The problem at this site is mixed chemistry. The target, a helix-turn-helix domain protein from an uncultured Caudovirales phage, presents a largely helical surface where aromatic rings and methionines lie among charged side chains. A binder, here a nanobody, has to cover the greasy parts without stranding the charges. All structures and binding outcomes below are computed, and none comes from an assay.

Target sequence: MSARARATDPWTSMDAAMRVATQPLKSRILYLFEEHRYPLTDEQLIALYRKQAISYRWSLASDSGIRSRRSELVDEGELIDTGRTELTVSGRHTTLWGLPWLLS

Starting nanobody, numbered sequentially along the chain: QVQLQESGGGLVQAGGSLRLSCAASGRIEDLSVVAWFRQTPGKEREFVAAIMIKSGSTLYADSVKGRLTISRGNAKNTVSLQMNVLKPDDTAVYYCAAREITRRYVKAYWGQGTQVTVSS

Predicted structure:
Amino acid sequence: MSARARATDPWTSMDAAMRVATQPLKSRILYLFEEHRYPLTDEQLIALYRKQAISYRWSLASDSGIRSRRSELVDEGELIDTGRTELTVSGRHTTLWGLPWLLS
Amino acid sequence: QVQLQESGGGLVQAGGSLRLSCAASGRIEDLSVVAWFRQTPGKEREFVAAIMIKSGSTLYADSVKGRLTISRGNAKNTVSLQMNVLKPDDTAVYYCAAREITRRYVKAYWGQGTQVTVSS
């Protein structure tokens, strides 16, 4: 079952943000969304991570690792399902994720 | 590393106004978001308002929409919370909080709080 993440008060995760500081991949993903300033699909996030990891000297991360950390960030209210999608190369719709406050 | 200092709290009559200020010890442009929370004794901390530093976008709790306004302050490296049409239910300790997102970490910072008391 594919359920869209519900919008949460972004600041219910403020306490979680203190815990997130010990999760390097989550911190890097949040940094990428903050710098990019537009919503991203998982494919776009993965590509952006790989490009910027070279420049920033970040460790490698698997596609599945990035997807899992993105999913956890959504569960924690740090990212949201924007309600928008993009088409993949195969023509399927995929979710655009974003920072809650950049969408207003 | 970043220190936050609230000011402007005090006693005010219902229907009155008060302006809170939060001063950051470093460059406010290095922060992603600055927010206000409030807490009454025996209750959990409640979100009030946030401003995203780079975009200027704001976010408000439903309970305060239309009465409270968050903005960049007039003084350097400050954020203000203008509070209008205050109600006794607004009585609380108000905390400034901020989030820093860097290439290496995400950190949250909290001020020590300032008391706001609204008398009937």

Initially, the binder's framework, CDR1 and CDR2 meet the target around W11, M14 and M18, while CDR3 lies across target S27, L30, Y31 and Y56. This design is the first baseline.

## Step 1: L59F+R99Y

L59F+R99Y is predicted to reduce affinity. In the baseline, CDR2's L59 rests against target P10, and CDR3's R99 forms a salt bridge with target E78. Tyrosine cannot supply that charge, a plausible cost, but the variant has no reliable pose to check.

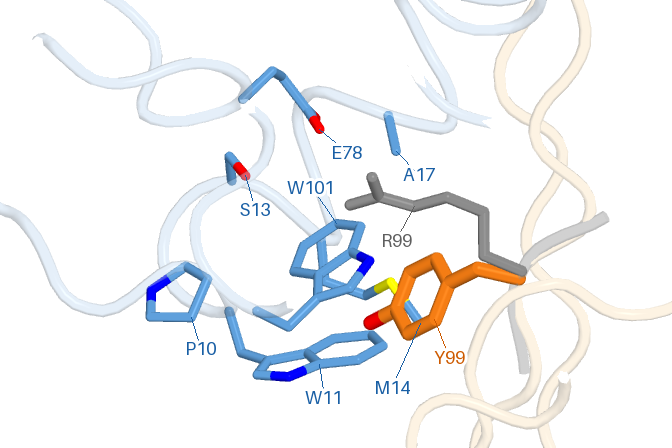
R99Y overlaid on the earlier pose near target M14 and E78, with the old side chain gray, the new one orange and target residues blue. Here and below, any dashes link polar atoms that lie close in one sampled model; a bond that most other predictions lack is treated as absent in the text.

## Step 2: R99Y+R103H

In the R99Y+R103H variant, the predicted hold is weaker. Binder R103 had hydrogen-bonded to target Y31 and lain against Y31 and Y56, with a backbone hydrogen bond to W58. The new placement is uncertain. Both variants so far remove the charge that pairs with target E78, which casts suspicion on R99Y without isolating it.

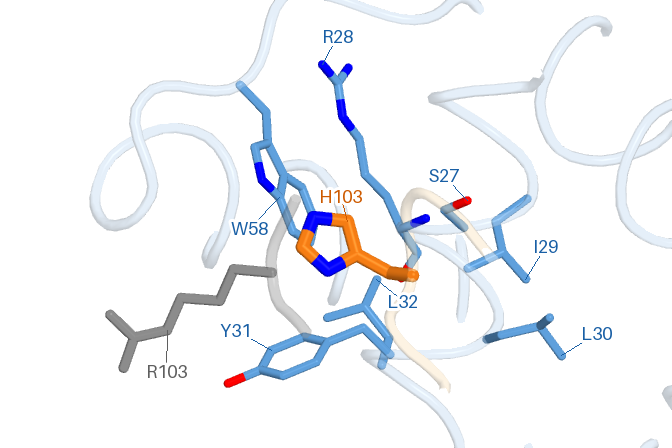
R103H overlaid on the earlier pose near target Y31 and W58.

## Step 3: S55T+R103P

With S55T+R103P, the binder is predicted to outperform the baseline. Proline gives up the hydrogen bond to target Y31 but keeps the packing against Y31 and Y56 and the backbone bond to W58. It may stiffen CDR3 in a useful shape. CDR2's T55, like the serine, only grazes target R37. Both mutations carry forward.

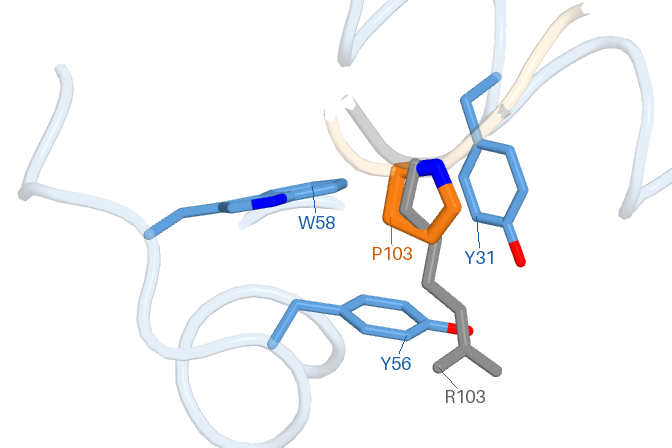
R103P beside target Y31, Y56 and W58.

## Step 4: K54Q+T55Q

With K54Q+T55Q, the modelled grip is worse. Binder K54 had a salt bridge to target E35, though it sat near the like charge of R37. Q54 finds no lasting partner. Q55 gains contact with target R37 and L102, and binder V106 with target V20, apparently too little to compensate.

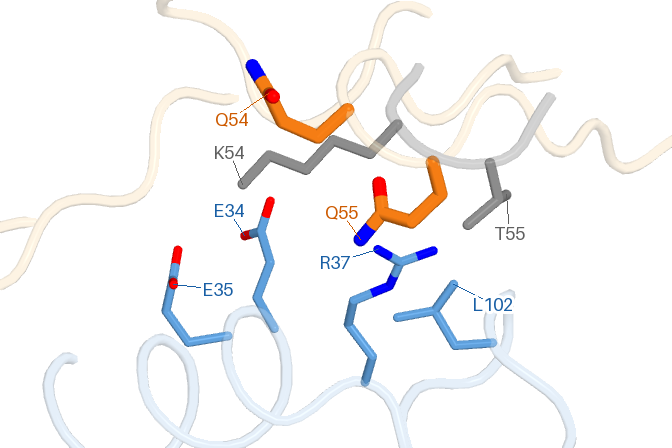
K54Q and T55Q near target E35, R37 and L102.

## Step 5: I101V+V106K

Carrying I101V+V106K, the binder is greatly impaired in predicted binding and has no dependable pose. In CDR3, I101 had touched target Y31 and E34, and V106 had sat against target S27 and L30. Valine shortens the first side chain, while lysine puts a charge where a leucine was the partner. Either could hurt.

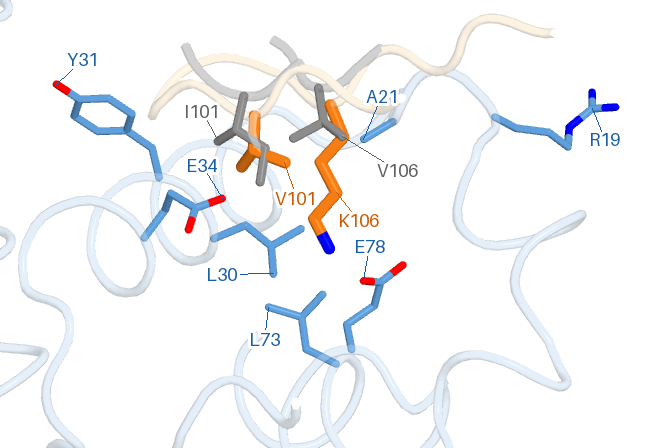
I101V and V106K overlaid on the earlier pose near target L30, Y31 and E34.

## Step 6: T102V+V106F

T102V+V106F sharply lowers predicted affinity, and the complex cannot be modelled with confidence. Binder T102 only skimmed target Y31, so V106 had more to lose. Phenylalanine stays hydrophobic but may be too big for the space by target S27 and L30.

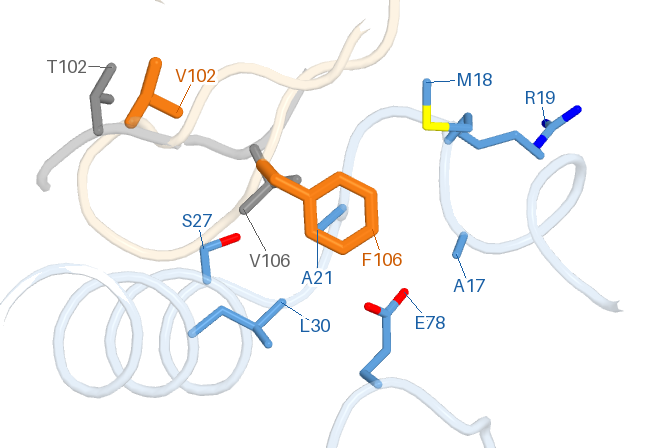
T102V and V106F overlaid on the earlier pose near target S27 and L30.

## Step 7: A50M+P103S

In the A50M+P103S variant, the computed hold is much weaker, with no clear docking position. Serine removes the proline ring that lay against target Y31 and Y56. CDR2's A50 has no persistent contact in this baseline, but methionine may demand room that isn't there.

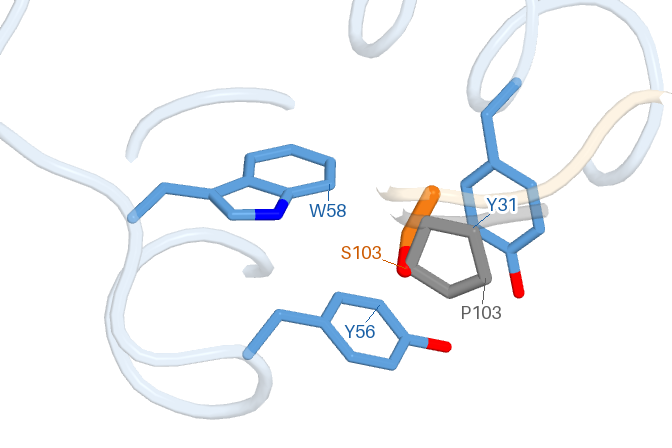
P103S overlaid on the earlier pose near target Y31, Y56 and W58.

## Step 8: V33I+V106W

With V33I+V106W, the binder is expected to fall far below the baseline, and its placement is unresolved. CDR1's V33 only brushed target M14, and isoleucine is a modest change. Every replacement of binder V106 so far is larger and has fared badly, suggesting a tight fit, although each came with another mutation.

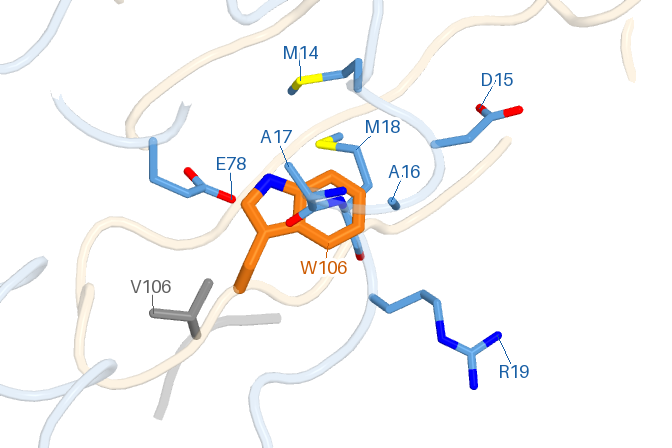
V106W overlaid on the earlier pose near target M14, M18 and R19.

## Step 9: T102W+K107M

With T102W+K107M, the predicted grip is far worse and no trustworthy pose emerges. These CDR3 residues had only glancing contacts, T102 with target Y31 and K107 with target V20, so lost contacts do not explain the drop. A change in loop shape might.

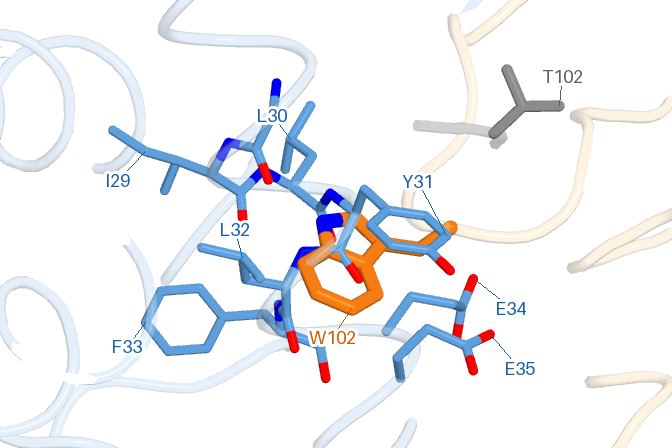
T102W overlaid on the earlier pose near target Y31 and E34.

## Step 10: A98F+A108G

Carrying A98F+A108G, the binder is impaired in modelled binding. Both CDR3 alanines faced target M18, A108 closely and A98 marginally. Glycine loses the methyl group and most of that contact, and F98 finds no stable partner. Binder V33 gains target W101 and P103 gains target W58, but uncovering M18 may cost more.

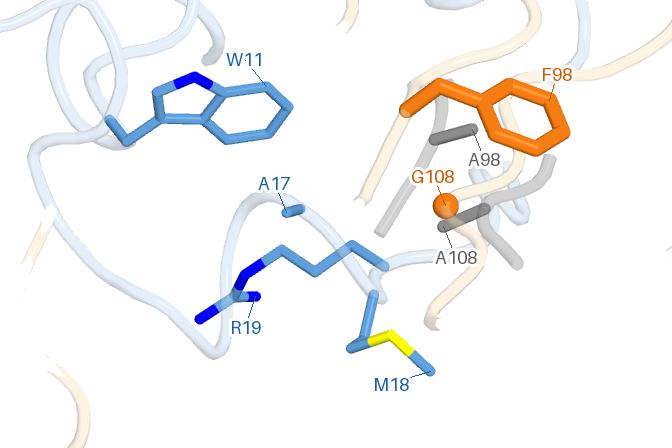
A98F and A108G near target A17 and M18.

## Step 11: I101W+A108M

I101W+A108M is a strongly affinity-reducing change in the prediction, leaving no credible pose. It adds bulk at two occupied spots, binder 101 against target Y31 and E34 and binder 108 against target M18. Crowding at either is possible.

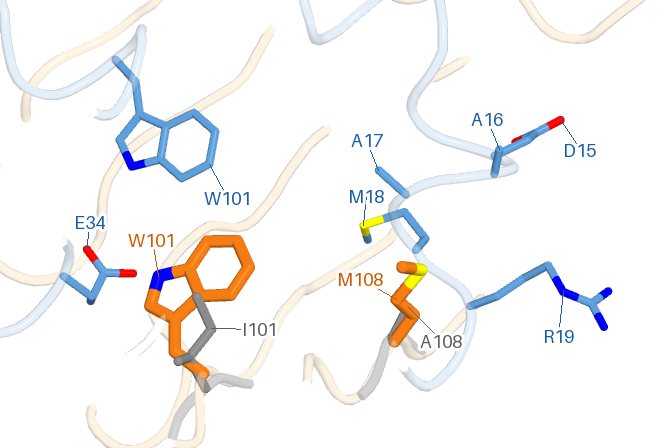
I101W and A108M overlaid on the earlier pose near target M18, E34 and W101.

## Step 12: V33W+L59Q

In the V33W+L59Q variant, the predicted hold is stronger. Where valine hardly reached target M14, the binder's new indole lies against target W11, M14 and W101, and broad rings suit such aromatic and sulfur-containing partners. Q59 keeps the contact that leucine now makes with target W11 and adds a hydrogen bond to it.

Elsewhere, binder K54 gains target E34 and a backbone bond to R37, and I101 trades target E34 for L30. Binder R99 loses target M18, and P103 loses target Y56. Both mutations join the baseline, and either may contribute.

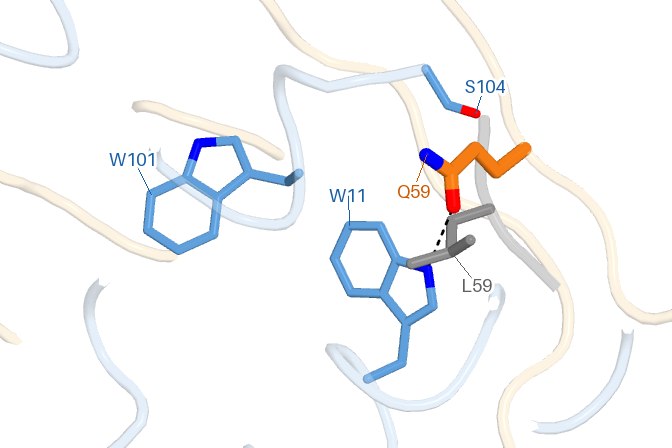
L59Q beside target W11, W101 and S104.

## Step 13: I101Y+R104Y

With I101Y+R104Y, the binder is predicted to perform like the baseline. Y101 keeps isoleucine's contacts with target L30, Y31 and W101 and adds E34. CDR3's Y104 reaches target Y56, where arginine only grazed S27. Binder S32 gains target E34, and P103 recovers target Y56 and the W58 backbone bond. However, K54 loses its links to target E34, E35 and R37, perhaps cancelling the gains. Neither mutation is kept.

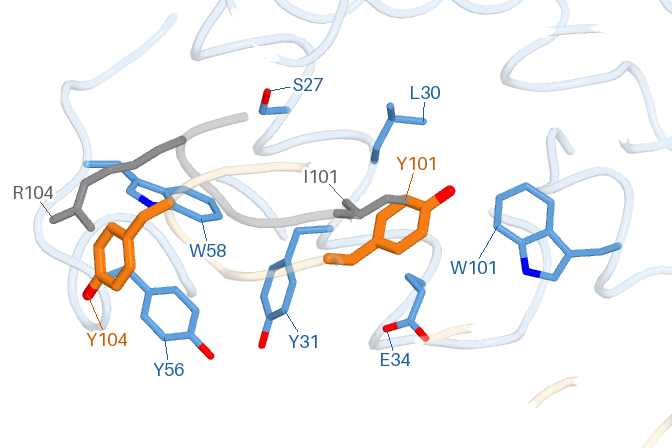
I101Y and R104Y near target L30, Y31, E34 and Y56.

## Step 14: W33F+Y105M

With W33F+Y105M, the computed grip is much worse. F33 still meets target M14 but loses target W11 and W101. Binder 105, in CDR3, is peripheral before and after, so the smaller ring at 33 is the likelier cause.

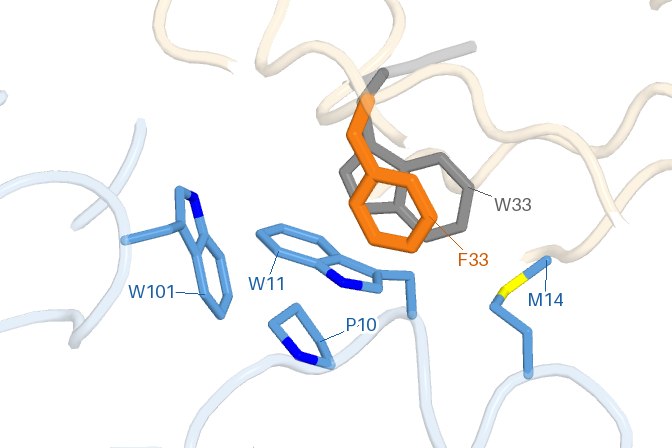
W33F beside target W11, M14 and W101.

## Step 15: A50F+P103R

Carrying A50F+P103R, the binder is heavily impaired in predicted binding, and the pose shifts. R103 makes familiar contacts with target Y31, Y56 and W58. Binder A50 had come to rest against target W11, whereas F50 meets target M14 and W101. Binder W33 loses W11, and K54 loses target E34 and R37, though Q59 gains target P10. F50 may be competing for the space that W33 uses.

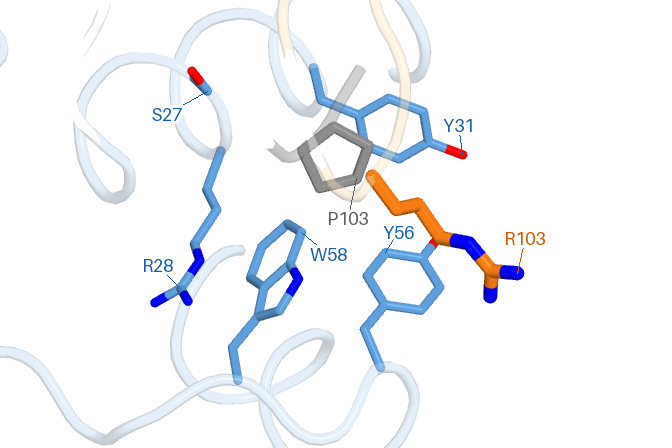
P103R beside target Y31, Y56 and W58.

## Step 16: A50Y+K107N

A50Y+K107N cuts predicted affinity steeply and gives no convincing pose. Binder K107 had no regular contact to lose, while A50 touched target W11. Methionine, phenylalanine and tyrosine at binder 50 have all accompanied large drops, consistent with limited room.

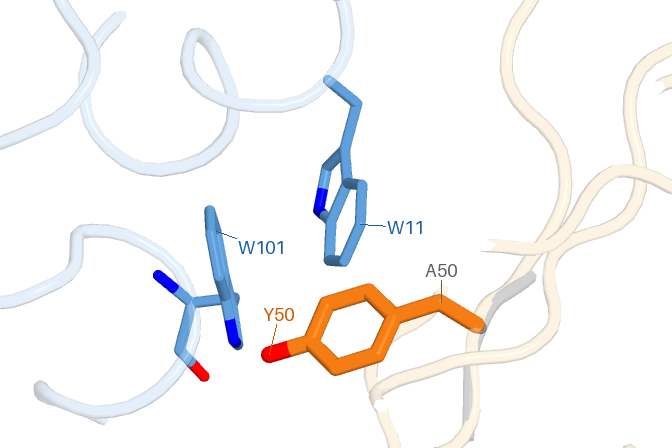
A50Y overlaid on the earlier pose near target W11 and W101.

## Step 17: I101Y+A108S

In the I101Y+A108S variant, the modelled hold is stronger. Y101 again adds target E34 to L30, Y31 and W101, and serine preserves alanine's contact with target M18. Binder S32 gains target E34, and Q59 bonds to the backbone of target W101. Against that, K54 loses target E34, the E35 salt bridge and the R37 backbone bond, and binder R45 sits near the like charge of target R19. Since I101Y+R104Y was neutral, the partner mutation seems to matter, but the contacts do not settle why. Both mutations are kept.

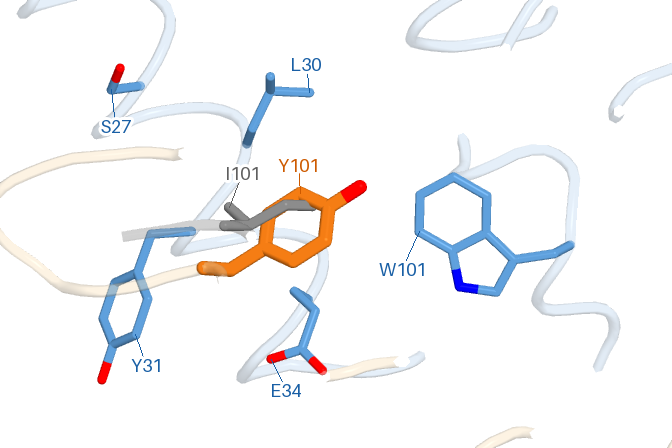
I101Y beside target L30, Y31, E34 and W101.

## The resulting design

The best design overall is that of step 17, carrying V33W+S55T+L59Q+I101Y+R103P+A108S. It has a confidently modelled interface and is predicted to bind far better than the start.

Final sequence: QVQLQESGGGLVQAGGSLRLSCAASGRIEDLSWVAWFRQTPGKEREFVAAIMIKTGSTQYADSVKGRLTISRGNAKNTVSLQMNVLKPDDTAVYYCAAREYTPRYVKSYWGQGTQVTVSS

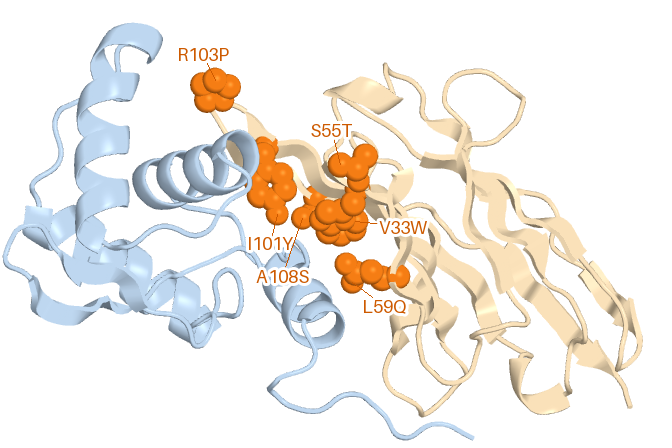
The final complex, with the target pale blue, the binder pale orange and side chains that differ from the start as orange spheres.

## What the target wants

Mutations came in pairs, so each positional preference is an inference. The predictions favor tryptophan at binder 33, spanning target W11, M14, M18 and W101, with a small alanine at 50 and a hydrogen-bonding glutamine at 59. Along target S27, L30, Y31 and Y56, they favor a compact valine at binder 106, isoleucine or tyrosine at 101 and proline at 103. Target M18 suits alanine or serine at binder 108.

The final model also keeps salt bridges from binder R99 to target E78 and from framework R45 to target D15. The bridge to target E35 appears dispensable.

The predictions argue against enlarging binder 50 or 106, shrinking the ring at 33, putting glycine or methionine at 108, and removing the charge at 99.